Our target is the PDZ domain of rat sorting nexin-27: VVRIVKSESGYGFNVRGQVSEGGQLRSINGELYAPLQHVSAVLPGGAADRAGVRKGDRILEVNGVNVEGATHKQVVDLIRAGEKELILTVLSVP

Our starting binder is this nanobody: QLQLVESGGGLVQAGGSMRLSCAASGSIINVYVGWHRQAPGKQRELVAAITLFATSYDDSVKGRFTISRDNTKNTVYLQMNSLKVEDTAVYYCARRATGRPSAYYWGQGTQVTVSS

A model of the two together, with the target as the first chain:
């Protein structure tokens, strides 16, 4: 679980993933998940970087909501729903 | 403390149908809930899962099983059609622990036995 407080540059990370809902189960670290959005970039020195978010992290929960199988837009909307803080649960991929 | 209680299992002839229920003590709308099964001598395997955004199925049950949810009853269902002897197993309801990847809350399990 990672808590990120918005800075002047925002949260400082990008998200990439499917634009459609659902999809086939994927193995991540030995467990099966519906498709997840992933962190595609992290601004060096930004809020997400300082909180320990890394490029390639898969996003499992946004503010306590499980986002397996969600579209890119659904996840981005959940990330933006908070005014100044964000709580992510991520899966780190080696 | 979150609790999950499975029901609906029993004996059924091959080709038959059965519906399993998983009653949760709290809201399940924003969480992952999955049905898993474990046959004798085998590892527990995921059968079907439901989240706010999607349902997912193991290839061996796709087209025969349907997972659904009733949020007013905090209950998840597994409708099993065209049952086969190889579907015989203890079926478990599981929920991912919020904020703790790979951690689950598990029910006690319900036995499903498919006879030929």
């Amino acid at each position: 679980v990672v808590r990120i407080v918005k800075s002047e540059s925002g949260y400082g990370f990008n998200v990439r993933g499917q634009v459609s809902e659902g999809g086939q189960l994927r193995s991540i670290n030995g467990e099966l998940y519906a498709p997840l959005q992933h962190v595609s970039a992290v601004l060096p020195g930004g809020a997400a970087d300082r909180a320990g978010v890394r490029k390639g992290d898969r996003i499992l929960e946004v503010n306590g909501v499980n986002v397996e199988g969600a579209t890119h837009k659904q996840v981005v909307d959940l990330i933006r729903a908070g005014e100044k803080e964000l709580i992510l649960t991520v899966l780190s991929v080696p | 403390q979150l609790q999950l209680v499975e029901s609906g299992g029993g004996l059924v002839q091959a080709g038959g149908s059965m519906r399993l229920s998983c009653a949760a003590s709290g809201s399940i709308i924003n969480v992952y809930v999955g049905w898993h099964r474990q046959a004798p001598g085998k590892q527990r395997e995921l059968v079907a899962a439901i989240t706010l955004f999607a349902t997912s199925y193991d290839d061996s049950v796709k087209g025969r099983f349907t997972i659904s949810r009733d949020n007013t009853k905090n209950t998840v269902y597994l409708q099993m059609n065209s049952l086969k002897v190889e579907d015989t197993a203890v079926y478990y309801c599981a929920r991912r622990a919020t904020g703790r990847p790979s951690a689950y809350y598990w029910g006690q399990g319900t036995q499903v036995t498919v006879s030929s």

The site mixes acidic target residues, E31, E61 and E68, with hydrophobic ones such as L25, L32, Y33 and V65, mostly on strands and loops. Numbering runs sequentially along each chain, with no antibody scheme. All the structures and binding outcomes we will see are computed, not measured. We compare each mutant with the best design so far, which we call the reference.

## Mutant 1: S102->N

We begin in the binder's CDR3 with S102->N, where serine makes no lasting contact with the target. Predicted binding is unchanged. The asparagine only grazes target Y33, probably too lightly to matter, and the starting design remains the reference.

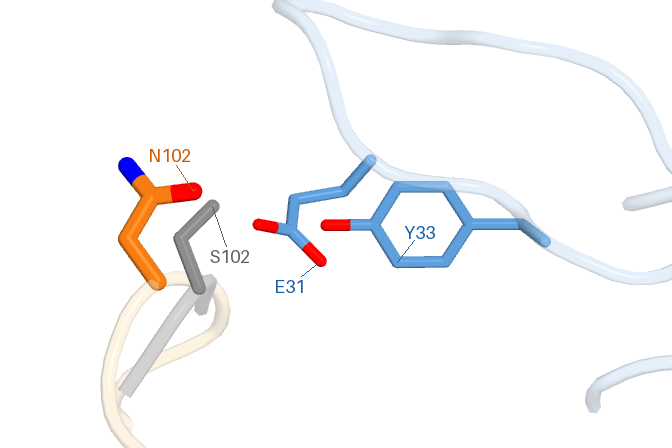
S102->N near target E31 and Y33, with the old side chain in gray, the new one in orange and target residues in blue. These views use one predicted model apiece and draw its polar contacts as dashes; some don't hold up in repeat predictions, and the text doesn't count them.

## Mutant 2: G99->R

G99->R replaces a CDR3 glycine whose backbone hydrogen-bonds to target E61. Binding is predicted to stay about the same, so we keep glycine. Arginine preserves the bond and reaches target V1 and I87, contacts that apparently add little.

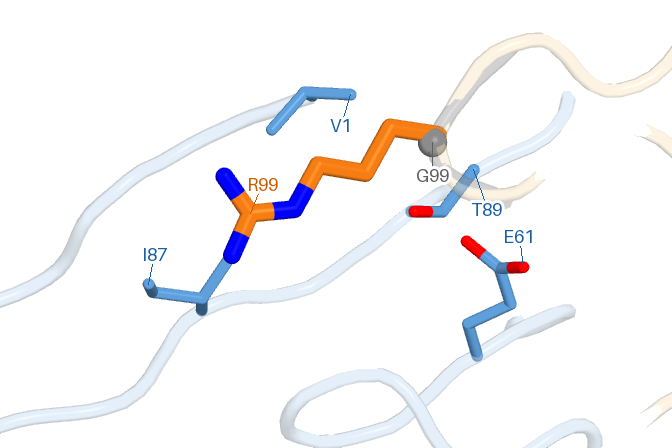
G99->R with target V1, E61, I87 and T89.

## Mutant 3: R96->N

Still in CDR3, we come to R96->N. The arginine forms a salt bridge with target E68, hydrogen-bonds to the backbone of target L32 and rests against target Y33. The replacement is predicted to impair binding severely, and R96 stays. The mutant cannot be placed reliably on the target, but a short, neutral asparagine presumably cannot span these partners or complement the acid.

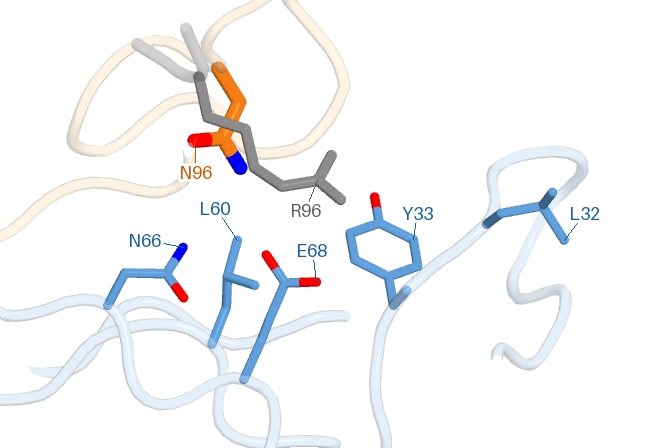
R96->N with target L32, Y33, L60, N66 and E68.

## Mutant 4: T51->K

In CDR2, T51->K replaces a threonine that hydrogen-bonds to the backbone of target E68. It is predicted to impair binding greatly, so we retain T51. With no trustworthy pose, we can only infer that lysine loses this close bond and is too long for the space.

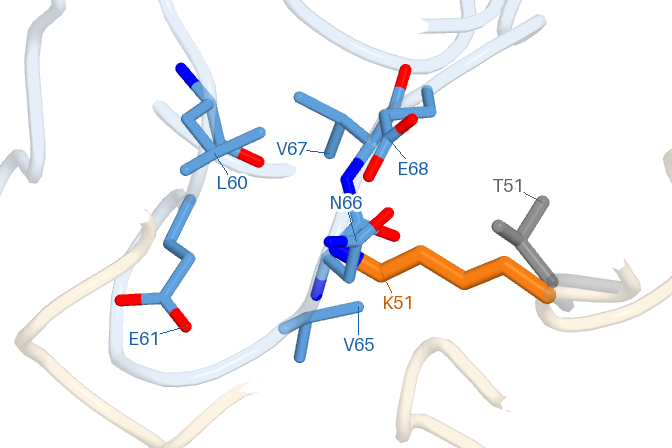
T51->K, laid onto the reference's pose, with target L60, E61 and V65 through E68.

## Mutant 5: S56->Y

S56->Y puts a ring where a CDR2 serine lies against target L25. Predicted binding holds level, and the reference stands. Tyrosine still meets L25. Elsewhere, the backbone of binder P101 gains a hydrogen bond to target Y33 while binder L46 leaves target L32, changes that may cancel.

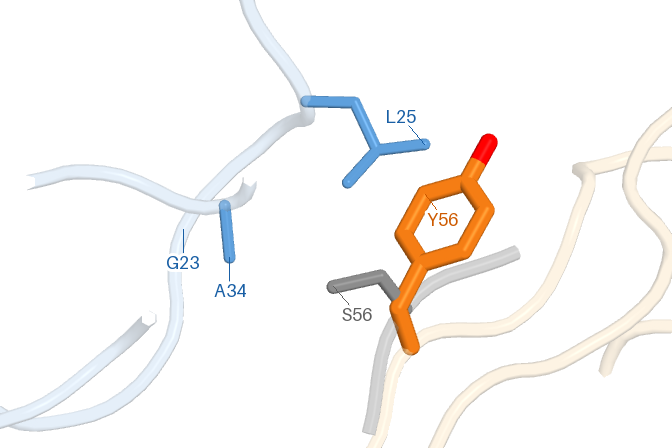
S56->Y with target G23, L25 and A34.

## Mutant 6: Y32->G

Turning to CDR1, Y32->G removes a ring that leans on target E68. This is predicted to impair binding and is not kept. Glycine only brushes target N66, and binder S56 loses target L25. Other CDR2 residues pick up contacts, but these seem not to make up for the missing side chain.

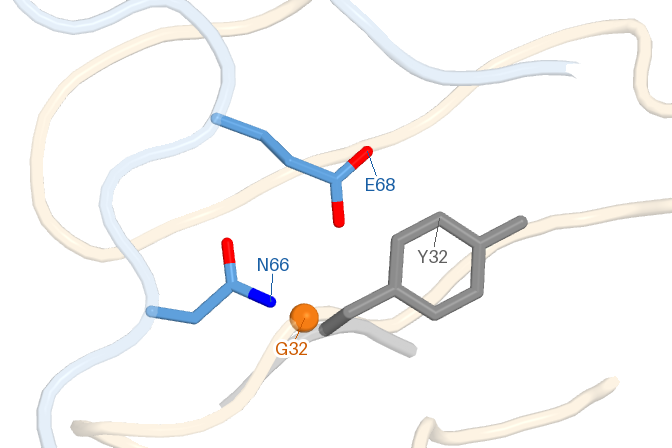
Y32->G with target N66 and E68.

## Mutant 7: Y32->R

Y32->R exchanges that same ring beside target E68 for a positive side chain. The replacement is predicted to improve binding, and this mutant becomes the reference. Arginine still lies against E68, now with a salt bridge, and hydrogen-bonds to the backbone of target L32. The likely advantage is that it fills the space while also complementing the charge.

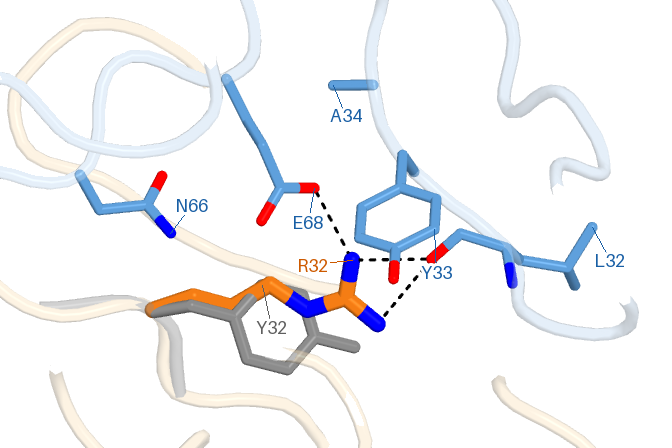
Y32->R with target L32, Y33, A34, N66 and E68.

## Mutant 8: T98->L

With R32 in place, T98->L alters a CDR3 threonine that skims target E61 and G64. No real change in binding is predicted, so threonine stays. Leucine sits more snugly against both, but an acid and a glycine probably offer it little hydrophobic surface.

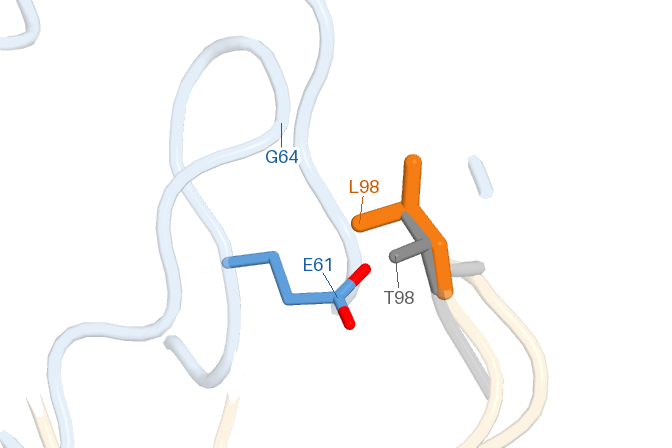
T98->L with target E61 and G64.

## Mutant 9: S56->R

S56->R returns us to the serine against target L25. This replacement is predicted to impair binding, and we set it aside. Yet arginine keeps L25, contacts target G22 and hydrogen-bonds to the backbones of target G22 and G23. Perhaps confining a flexible, charged side chain beside a leucine, without a salt bridge, costs more than those bonds repay.

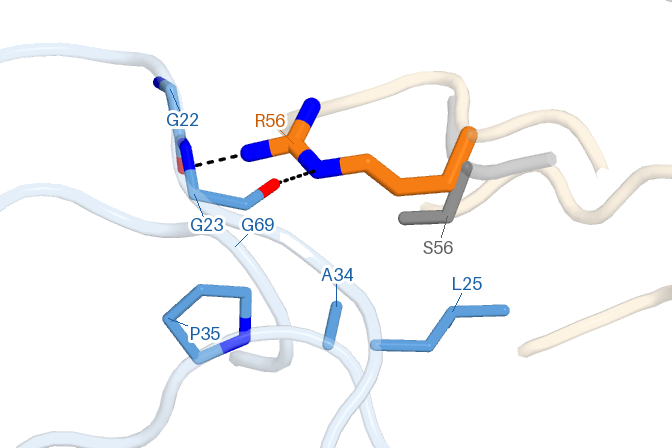
S56->R with target G22, G23, L25, A34, P35 and G69.

## Mutant 10: R100->L

R100->L removes a CDR3 charge that has no consistent partner on the target. Predicted binding is essentially unaffected, and the reference stands. Leucine finds no partner either, suggesting that this side chain lies outside the interface.

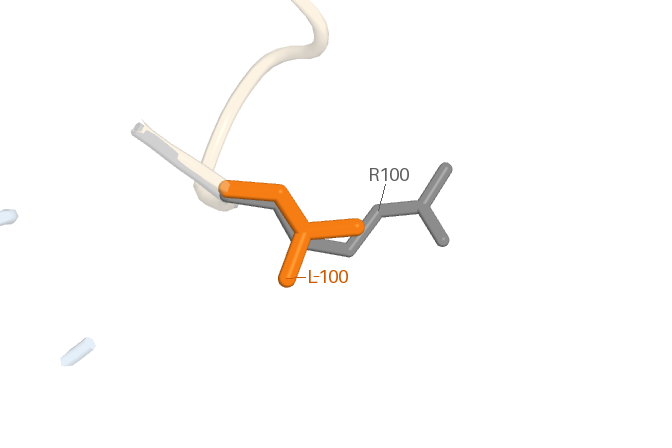
R100->L, with no target residue near enough to draw.

## Mutant 11: N30->Q

N30->Q lengthens a CDR1 residue that rests on target V65 and shares a backbone-to-backbone hydrogen bond with target N66. Binding is expected to be much the same, and we keep asparagine. Glutamine preserves both interactions, plausibly because a main-chain bond is indifferent to a slightly longer side chain.

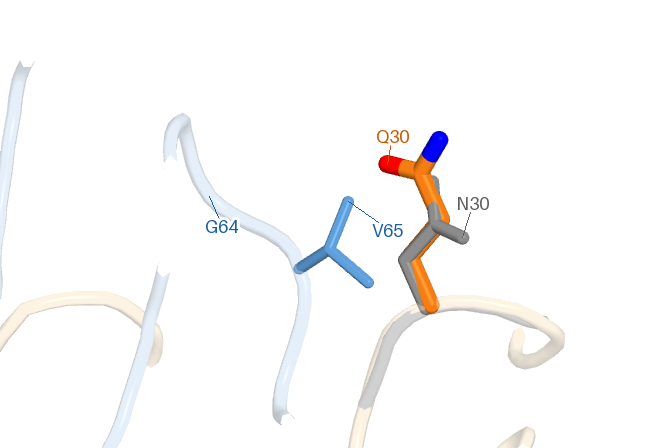
N30->Q with target G64 and V65.

## Mutant 12: Y57->F

Y57->F takes the hydroxyl off a CDR2 tyrosine that just reaches target L25. The binding prediction hardly moves, so tyrosine remains. Phenylalanine makes the same glancing contact, which suggests that the hydroxyl contributes little.

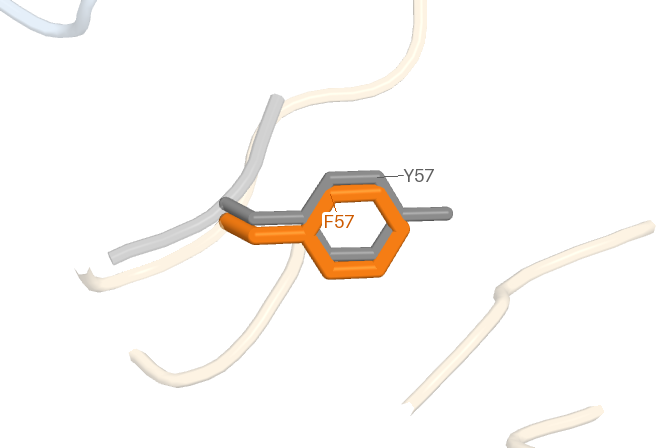
Y57->F, with no target residue close enough to show.

## Mutant 13: L52->F

L52->F enlarges a CDR2 leucine in faint contact with target V65. It is predicted to leave binding about where it was and is not carried forward. The ring makes no persistent contact, so the original touch was probably dispensable.

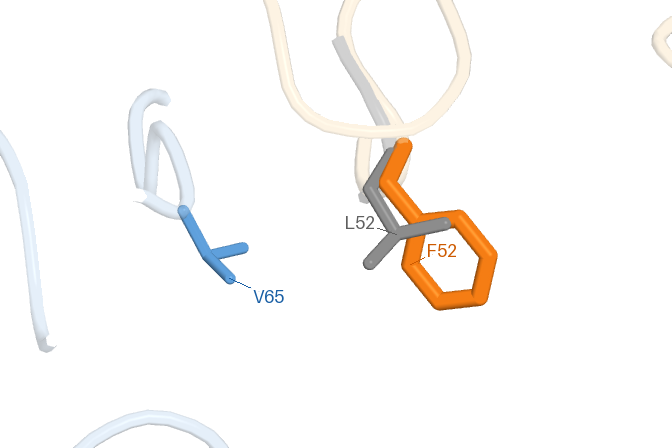
L52->F with target V65.

## Mutant 14: S56->V

S56->V swaps the serine beside target L25 for a small, branched side chain. This is predicted to improve binding, and V56 joins R32 in the reference. Valine nestles against target L25 and A34. The rest of CDR2 adjusts: T51 settles against target E68, F53 trades target L78 for G69, and A54 trades target G69 for G22. A compact hydrophobic group seems to suit this patch better than serine, bulky tyrosine or charged arginine.

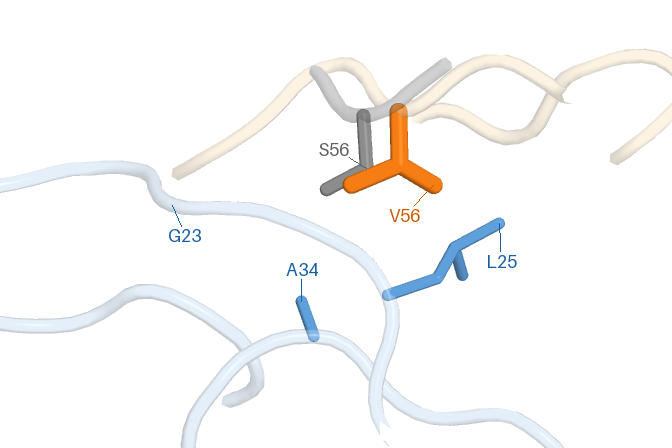
S56->V with target G23, L25 and A34.

## Mutant 15: Y57->W

Next door, Y57->W enlarges the ring that brushes target L25. The replacement is predicted to impair binding, so we keep tyrosine. Tryptophan only grazes target L25 and L32. Although binder T51 gains target N66, binder L46 loses target L25, A54 loses target G22, and R96 loses its bond to the target L32 backbone. Since phenylalanine was tolerated earlier, the extra bulk may be unsettling the interface.

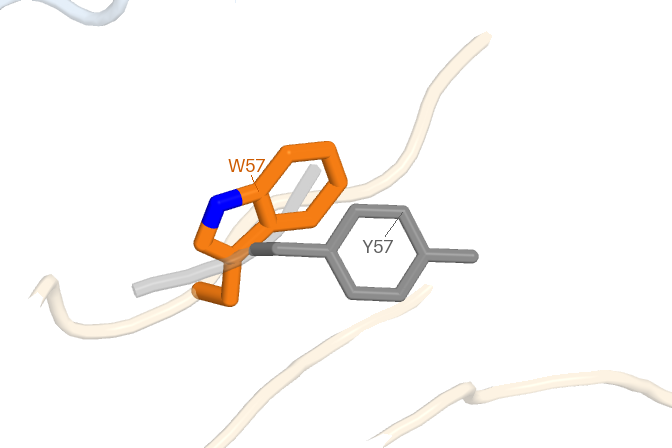
Y57->W, with no target residue within drawing range.

## Mutant 16: V31->Y

Back in CDR1, V31->Y replaces a valine in light contact with target N66. It is predicted to improve binding, and Y31 enters the reference. Tyrosine touches N66 just as lightly, while binder P101 exchanges target T89 for Y33. These contacts do not clearly explain the gain.

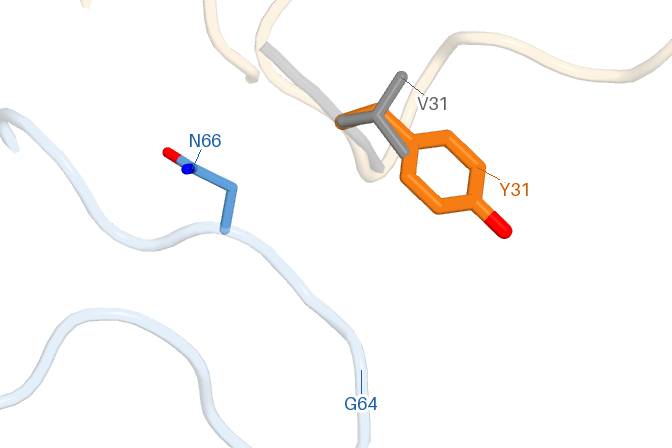
V31->Y with target G64 and N66.

## Mutant 17: R32->G

R32->G removes the binder arginine that pairs with target E68 and bonds to the target L32 backbone. This is predicted to impair binding sharply, and R32 stays. Glycine merely skims target N66. Among other shifts, binder R96 loses a salt bridge that it makes with target E31 in the reference, and binder P101 slips from target Y33 back to T89. R32 probably both holds the target and steadies neighboring contacts.

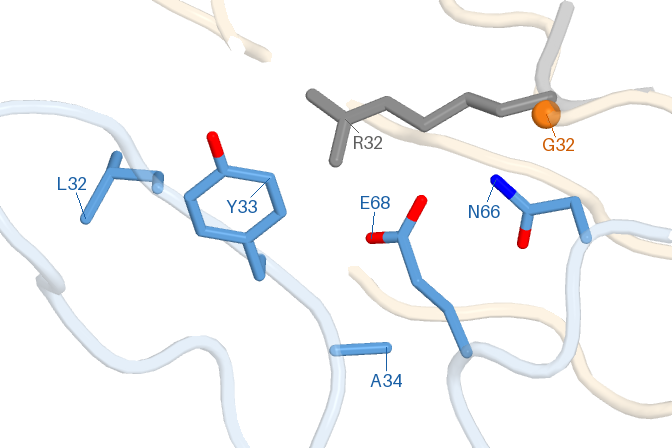
R32->G with target L32, Y33, A34, N66 and E68.

## What this target wants

The best design carries V31->Y, Y32->R and S56->V, and is predicted to bind far better than the start: QLQLVESGGGLVQAGGSMRLSCAASGSIINYRVGWHRQAPGKQRELVAAITLFATVYDDSVKGRFTISRDNTKNTVYLQMNSLKVEDTAVYYCARRATGRPSAYYWGQGTQVTVSS

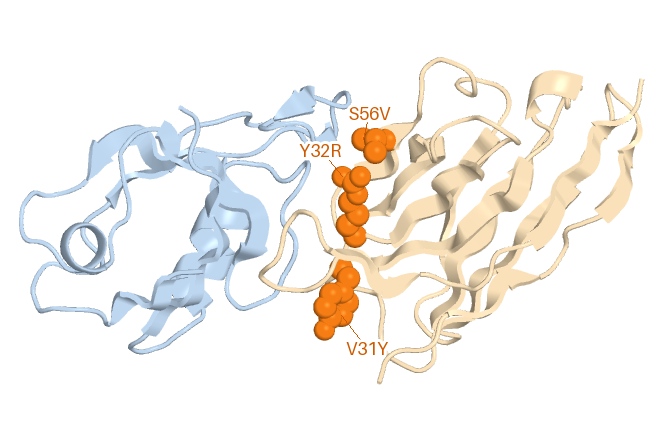
The whole final complex, with the target in pale blue, the binder in pale orange and side chains that differ from the start as orange spheres.

The predictions favor arginine at binder positions 32 and 96, where both engage target E68 and the backbone of target L32, and R96 also pairs with target E31. They favor threonine at 51, bonded to the target's backbone, and compact, hydrophobic valine at 56, against target L25 and A34. Tyrosine is preferred to valine at 31, for reasons that remain unclear.

Around these, the confidently modelled interface includes hydrogen bonds from binder N30, G99 and Y104, and packing by L46, F53, A54 and P101. Of that group, only 30 and 99 were varied, and both tolerate their replacements, as do the peripheral positions 52, 98, 100 and 102.

The predictions argue against stripping the side chain from binder position 32, putting a short, neutral residue at 96, or introducing lysine at 51, arginine at 56 or tryptophan at 57. Extra contacts alone are not enough: the favored binder brings positive charge to the acidic patch and a modest hydrophobic group to the nonpolar one.